Mutational analysis of a minibinder against 5-carboxymethyl-2-hydroxymuconate isomerase

The target was 5-carboxymethyl-2-hydroxymuconate isomerase from Francisella. The site comprised helical surfaces bearing both nonpolar and charged side chains, together with adjoining loops.

Target sequence: MPTIKIHYTNNINIDDKLELFTENTHQMLVDVIATDIDTCRTLVYPCSQYRVGSSNSEYNAFIQLDIAILPGRSVELRKKLGQILLNDLRKLCKDSSQAIDFRVNVNETDTEFYFGL

Starting sequence of the 72-residue minibinder: SGMSAAQWFDIAVEYYVEGDQEHTSLLLKFISALDLQEQIEKRKKAGEGVEKEEKEVEKELERLREALRKLQ

This is the structural model for those sequences.
């Protein structure tokens, strides 16, 4: 079930790193939350229109990872998952010259309202 | 051993930063199993039938402890 959305300002050059990043992230999720790898999904959204902070500086950048997981894991585990993901985002962008704001949200899915085919 | 899940997590982060994939994977699985065991215990105290899940996580923890011991 884990579903990841990654939104980033397209002044961050990461396209050539995303395949390995998502592959490694899915395996990490199998390890951390004991999920079926075949149910992991990641959608990537390069954003062509954005504003970061109070300026139009081309060096200002933003990347946010949102993950939704099934209920049943402790607050502590979910906090640690967020910390791992935040570190992974920083590594993904390590070669960038931009001033990047990194964010991670960890959410639980309400299973009564989550449908699929 | 008597280490908490938080102490194990800090060790896993060090291996993760150093790029030691085998140690990191085992430690993350161990932390996950400890967390699941705690949640199963809470559900058991709340009156849920968790006997199969409890046995499965105990078996997984035994396997992981052995694997971690071999890496030390």
């Amino acid at each position: 079930m884990p579903t990841i959305k990654i939104h980033y300002t397209n002044n961050i050059n990461i396209d050539d790193k995303l395949e390995l990043f998502t592959e490694n992230t899915h395996q990490m999720l199998v390890d951390v939350i004991a999920t079926d790898i075949d149910t992991c999904r990641t959608l990537v959204y390069p954003c062509s229109q954005y504003r970061v902070g109070s300026s139009n500086s081309e060096y200002n950048a933003f990347i946010q990872l949102d993950i939704a997981i099934l209920p049943g894991r402790s607050v502590e585990l979910r906090k640690k998952l967020g910390q791992i993901l935040l570190n992974d985002l920083r590594k993904l962008c390590k070669d960038s010259s931009q001033a990047i704001d990194f964010r991670v949200n960890v959410n639980e899915t309400d299973t009564e309202f989550y449908f699929g085919l | 051993s008597g280490m908490s899940a938080a102490q194990w997590f800090d060790i896993a982060v060090e291996y993760y930063v150093e790029g030691d994939q085998e140690h990191t994977s085992l430690l993350l699985k161990f932390i996950s199993a400890l967390d699941l065991q705690e949640q199963i215990e809470k559900r058991k105290k709340a009156g849920e039938g968790v006997e199969k899940e409890e046995k499965e996580v105990e078996k997984e923890l035994e396997r992981l402890r052995e694997a971690l011991r071999k890496l030390q």

All structures and binding outcomes reported here were computational predictions, and none came from an assay. At each step, a script mutated the best design so far, termed the incumbent.

Step 1. Computationally, the binder carrying Y16R bound far more favorably than the starting design. The start had no reliable placement on the target, whereas Arg16, on binder helix 1, lay against target Met28 and Ile84 and formed a salt bridge with target Asp88. Arginine probably suited this spot because its long stem can cover nonpolar surface while its charged tip reaches a carboxylate. The variant became the incumbent.

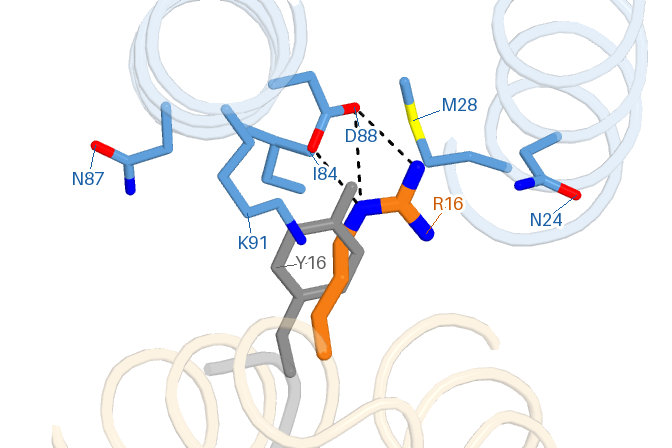
Y16R is shown with the old side chain in gray, the new one in orange and target residues, including Met28, Ile84 and Asp88, in blue. Each close-up shows one of several predicted models, with close polar atoms joined by dashes; the text counts only contacts that most of the models share.

Step 2. The variant combining R16M, L28R, I31L and S32K was predicted to form a much weaker complex than the incumbent and was discarded. Besides the Arg16 contacts, the incumbent had placed Leu28 against target Asp31 and Val32, and Ile31 against target Lys80, while its Ser32 hydrogen-bonded to the backbone of target Val32. The variant could not be placed with confidence, and no single mutation could be blamed.

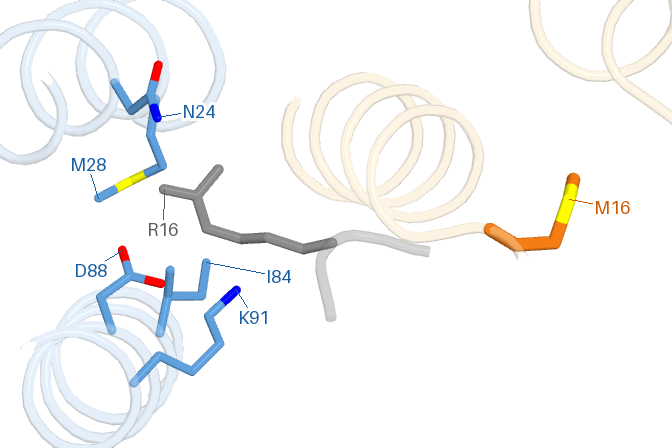
R16M is overlaid on the earlier pose, near target Met28, Ile84 and Asp88.

Step 3. Against the incumbent, the K29V variant roughly tied on predicted affinity. Both lysine and valine, on binder helix 2, rested against target Asp31, which suggested that a positive charge was dispensable here. Lys29 was retained.

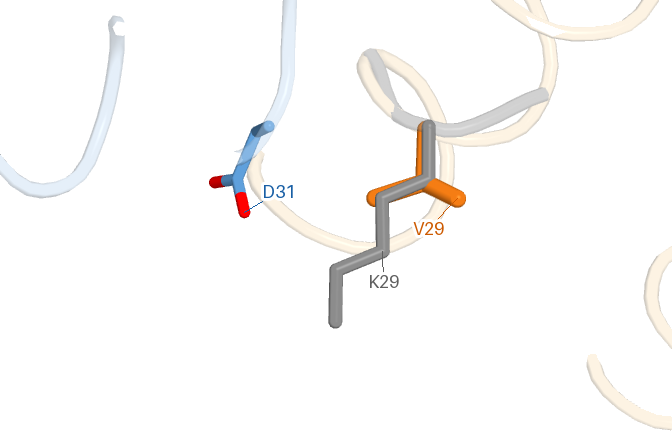
K29V is shown beside target Asp31.

Step 4. For L28M, modelled binding was far lower. Binder Leu28 had lain against target Asp31 and Val32, but with methionine no dependable binding mode emerged. Both residues are nonpolar, so shape may have mattered, with the flexible, unbranched methionine fitting less well. The mutation was dropped.

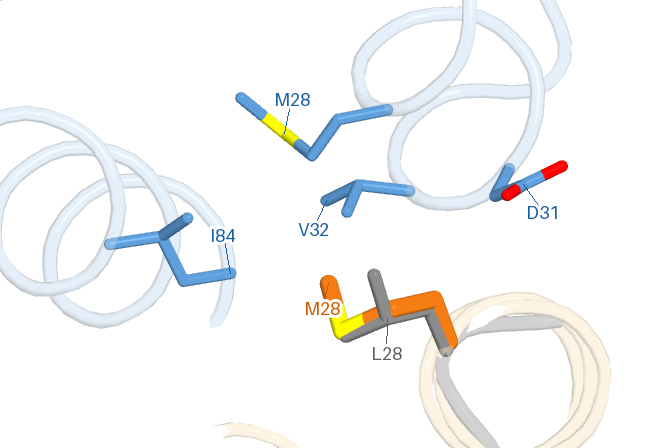
L28M is overlaid on the earlier pose, with target Met28, Asp31, Val32 and Ile84.

Step 5. As far as predicted binding went, the combination of R16N, Q21T, L28R and I31D was strongly detrimental and was not kept. It replaced the binder's salt-bridging Arg16, its packing residues Leu28 and Ile31, and Gln21, which had only grazed target Gln27. No reliable complex resulted. Losing the bridge and putting charges at packing positions were plausible causes, but their effects could not be separated.

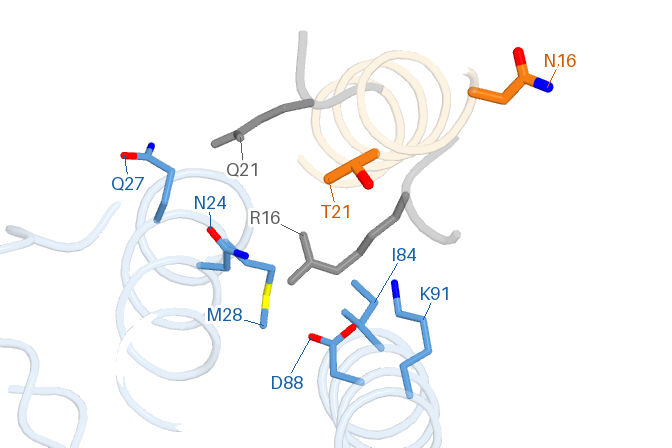
R16N and Q21T are overlaid on the earlier pose, near target Gln27, Met28, Ile84 and Asp88.

Step 6. Computationally, the binder carrying V17D, L28F, E41A and K70A bound more favorably than the incumbent, and all four mutations were carried forward. Binder Val17 had only brushed target Lys91, whereas Asp17 formed a salt bridge with it. Binder Phe28 kept the leucine's contacts with target Asp31 and Val32 and added target Met28 and Ile84. Positions 41 and 70 made no persistent contact before or after. Elsewhere, binder Phe9 exchanged target Gln83 for Val32 and Leu77, binder Asp10 gained a salt bridge to target Lys80, and binder Arg16 lost its nonpolar packing. The new charge pairs and the broad aromatic ring probably helped, although no mutation was tested alone.

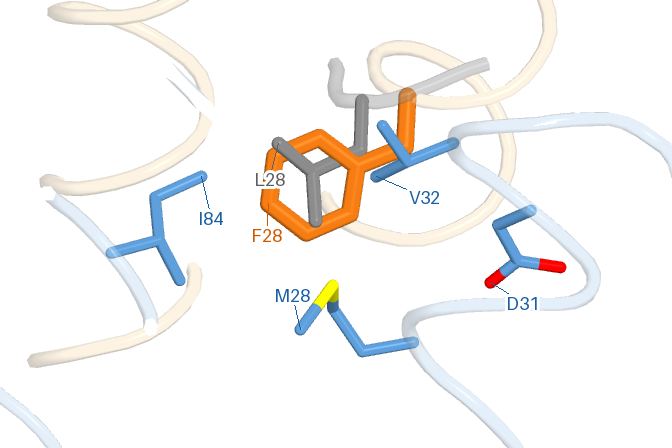
L28F is shown with target Met28, Asp31, Val32 and Ile84.

Step 7. The Q21A variant was predicted to form a complex about as tight as the incumbent's. Neither residue at this helix 2 position engaged the target steadily, consistent with the lack of effect. The binder kept Gln21.

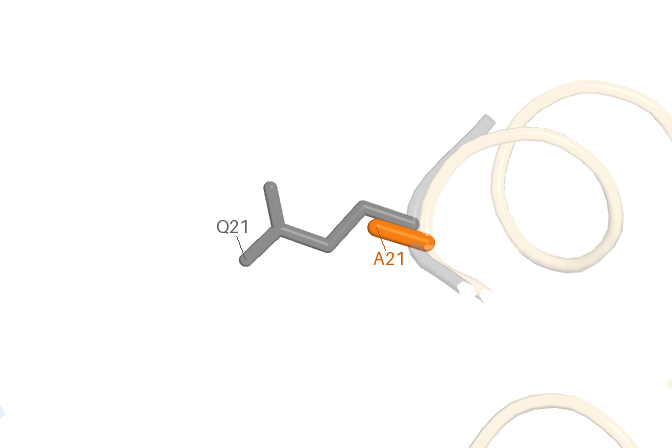
Q21A is shown with no target residue near enough to draw.

Step 8. Against the incumbent, the F9Y variant lost heavily on predicted affinity. Phe9, on binder helix 1, had nestled among target Val32, Leu77, Lys80 and Ile84, and the tyrosine variant had no well-defined placement. The added hydroxyl was probably costly to bury in these largely nonpolar surroundings. Phe9 stayed.

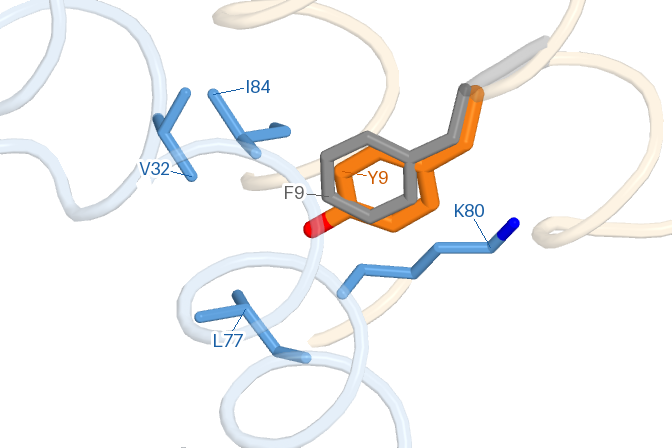
F9Y is shown among target Val32, Leu77, Lys80 and Ile84.

Step 9. For Q7E, computed binding was essentially steady. This position on binder helix 1 had no lasting target contact as either glutamine or glutamate, so the new charge apparently had no partner. The incumbent was unchanged.

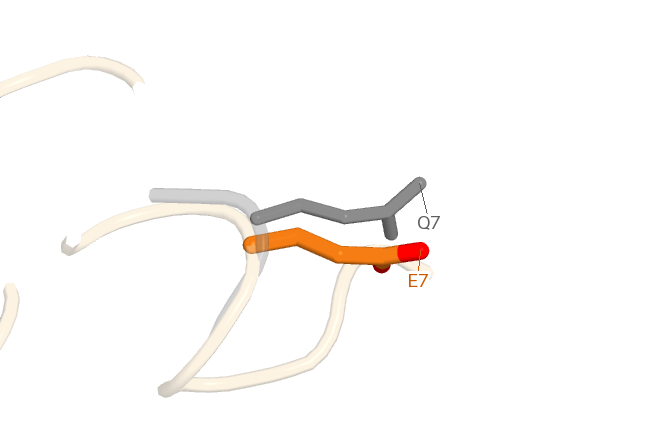
Q7E is shown without target residues, as none lies close enough.

Step 10. In terms of modelled binding, D35A was severely detrimental. Asp35, on binder helix 2, had formed a salt bridge with target Arg73, hydrogen-bonded to the backbone and side chain of target Ser74, and leaned on target Leu77. Alanine can supply none of those polar interactions, which probably explained why the variant found no convincing placement. It was discarded.

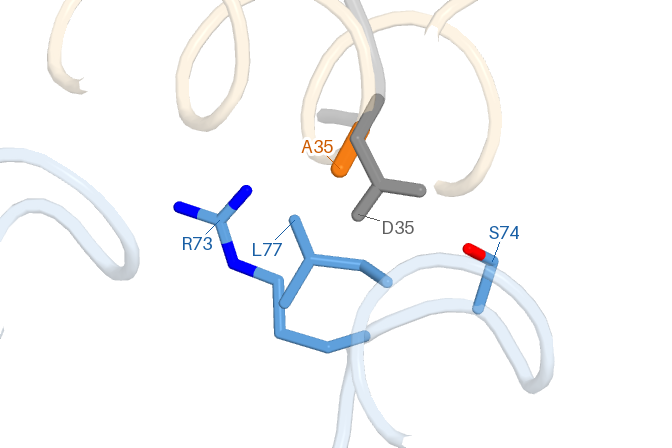
D35A is overlaid on the earlier pose, with target Arg73, Ser74 and Leu77.

Step 11. Computationally, the binder carrying I31V bound more favorably than the incumbent and replaced it. By this stage Ile31, on binder helix 2, had no stable target contact, and valine only skimmed target Leu77. Binder Ala6 gained contact with target Lys80, and binder Arg16 regained target Ile84 while approaching the like charge of target Lys91. Binder Phe28 lost its contact with Ile84. The smaller side chain may have let the helices settle differently, since its own contact explained little.

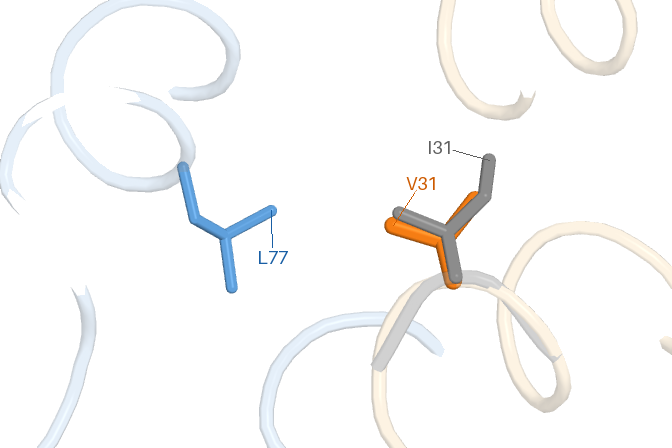
I31V is shown beside target Leu77.

Step 12. The D10L variant was predicted to form a far weaker complex than the incumbent. Asp10, on binder helix 1, had paired with target Lys80, whereas leucine made no sustained contact. Binder Ala6 also parted from Lys80, and binder Phe9 from target Val32 and Leu77, although binder Phe28 regained target Ile84. The salt bridge therefore seemed to help seat helix 1, and Asp10 was kept.

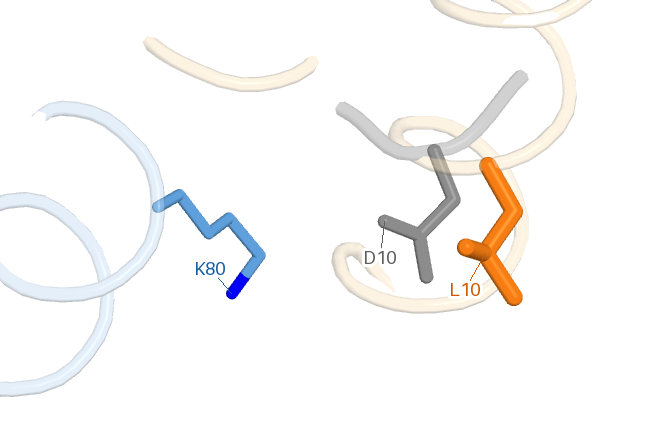
D10L is shown beside target Lys80.

Step 13. Against the incumbent, the R16H variant lost by a wide margin on computed affinity. Histidine touched and hydrogen-bonded to target Asp88, but lacked arginine's salt bridge and its packing against target Ile84. Binder Asp17 gained a hydrogen bond to target Asn87 but came near the like-charged Asp88. Binder Ala6 again lost target Lys80, and binder Phe28 regained Ile84. Histidine, shorter and mostly neutral, was apparently a poor substitute, so Arg16 remained.

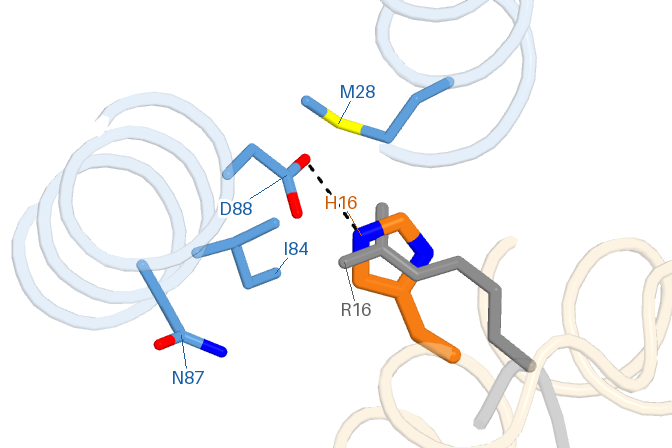
R16H is shown with target Met28, Ile84, Asn87 and Asp88.

Step 14. For V31L, predicted binding was much lower. Leucine lost valine's light contact with target Leu77. Binder Ala6 and Asp10 both disengaged from target Lys80, and binder Phe9 from target Val32, while binder Phe28 returned to target Ile84. With valine preferred over both isoleucine and leucine, this position appeared to need a compact side chain. Val31 was retained.

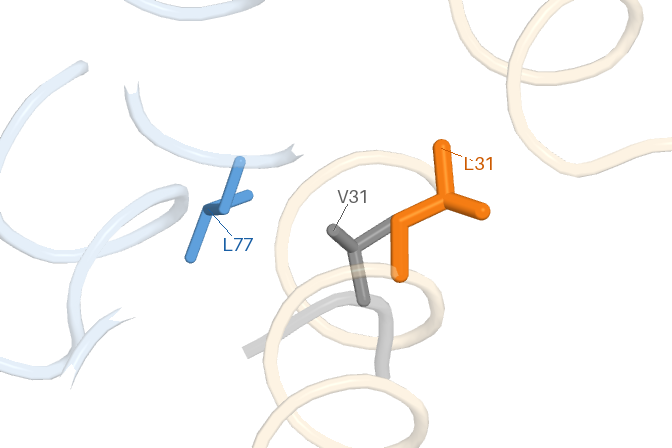
V31L is shown beside target Leu77.

Step 15. As far as computed binding went, D35Q was highly detrimental. Glutamine preserved none of the aspartate's contacts with target Arg73, Ser74 and Leu77, and the binder shifted. Its Arg16 moved from target Ile84 and Lys91 toward target Met28, its Asp17 neared target Asp88, and its Ala6 left target Lys80. Together with D35A, this suggested that the loop favored a short, charged side chain and that polarity alone was insufficient. Asp35 stayed.

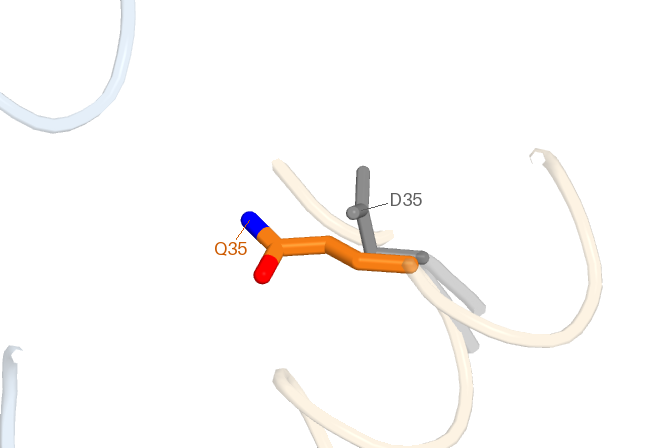
D35Q is shown with the old binder overlaid on the new pose and no target residue near enough to draw.

Step 16. Computationally, the binder carrying L36I bound less favorably than the incumbent and was set aside. Leu36, on binder helix 2, had made only glancing contact with target Arg73, and isoleucine packed against it more fully. The contacts did not explain the decline.

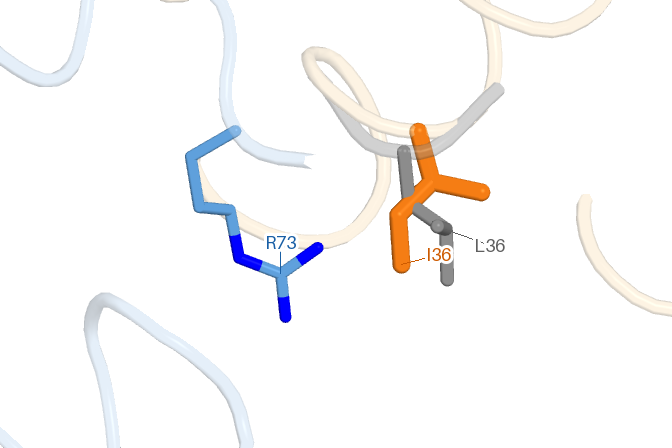
L36I is shown beside target Arg73.

Step 17. The K29R variant was predicted to hold the target about as tightly as the incumbent did. Arginine kept lysine's packing against target Asp31 and added a salt bridge to it. As in step 3, charge seemed to matter little here, perhaps because water competed for the pair. The mutation was not adopted.

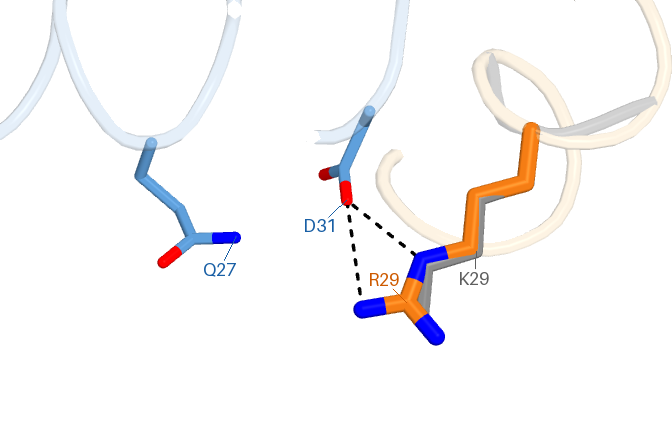
K29R is shown with target Gln27 and Asp31.

Step 18. Against the incumbent, the K29S variant lost on predicted affinity and was rejected. Serine scarcely reached target Asp31, on which lysine had rested. Binder Ser32 also lost its packing against target Val32, and binder Asp35 its salt bridge with target Arg73. Since valine and arginine had been tolerated, position 29 probably needed enough bulk to support helix 2 against the target.

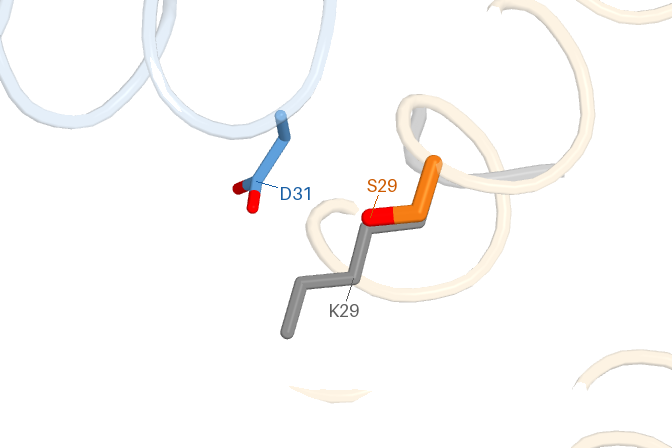
K29S is shown beside target Asp31.

The best design overall arose in step 11 and carried Y16R, V17D, L28F, I31V, E41A and K70A. It was predicted to bind far better than the start, through a confidently modelled interface.

Final sequence: SGMSAAQWFDIAVEYRDEGDQEHTSLLFKFVSALDLQEQIAKRKKAGEGVEKEEKEVEKELERLREALRALQ

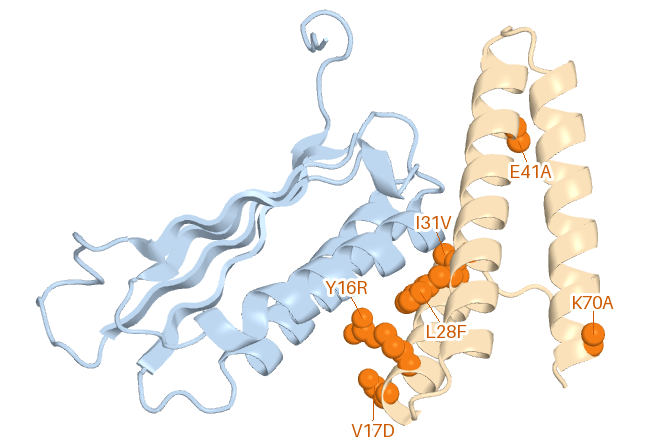
The final complex is shown with the target in pale blue, the binder in pale orange and side chains that differ from the start as orange spheres.

Taken together, the predictions favored a nonpolar center flanked by charge pairs. At the center, binder Phe9 covered target Val32, Leu77, Lys80 and Ile84, and binder Phe28 covered target Met28, Asp31 and Val32. The binder's small Ala6 and Val13 added packing against target Lys80 and Ile84, respectively, and compact valine was preferred at binder position 31. Around them, the models favored binder Arg16 opposite target Asp88, binder Asp10 opposite target Lys80, and binder Asp35 at the target's Arg73 and Ser74 loop. Binder Asp17 paired with target Lys91, although its benefit, like that of Phe28, was never isolated. Binder Ser25 hydrogen-bonded to target Asp31, and binder Ser32 to target Val32 and Arg73, but neither was tested alone. Binder position 29 appeared to need bulk more than charge.

The predictions argued against giving up the salt bridges at binder positions 10, 16 and 35, and against tyrosine at 9, methionine at 28, serine at 29, leucine at 31 and isoleucine at 36. Single mutations away from the interface had little predicted effect, whereas within it even chemically conservative ones could be costly.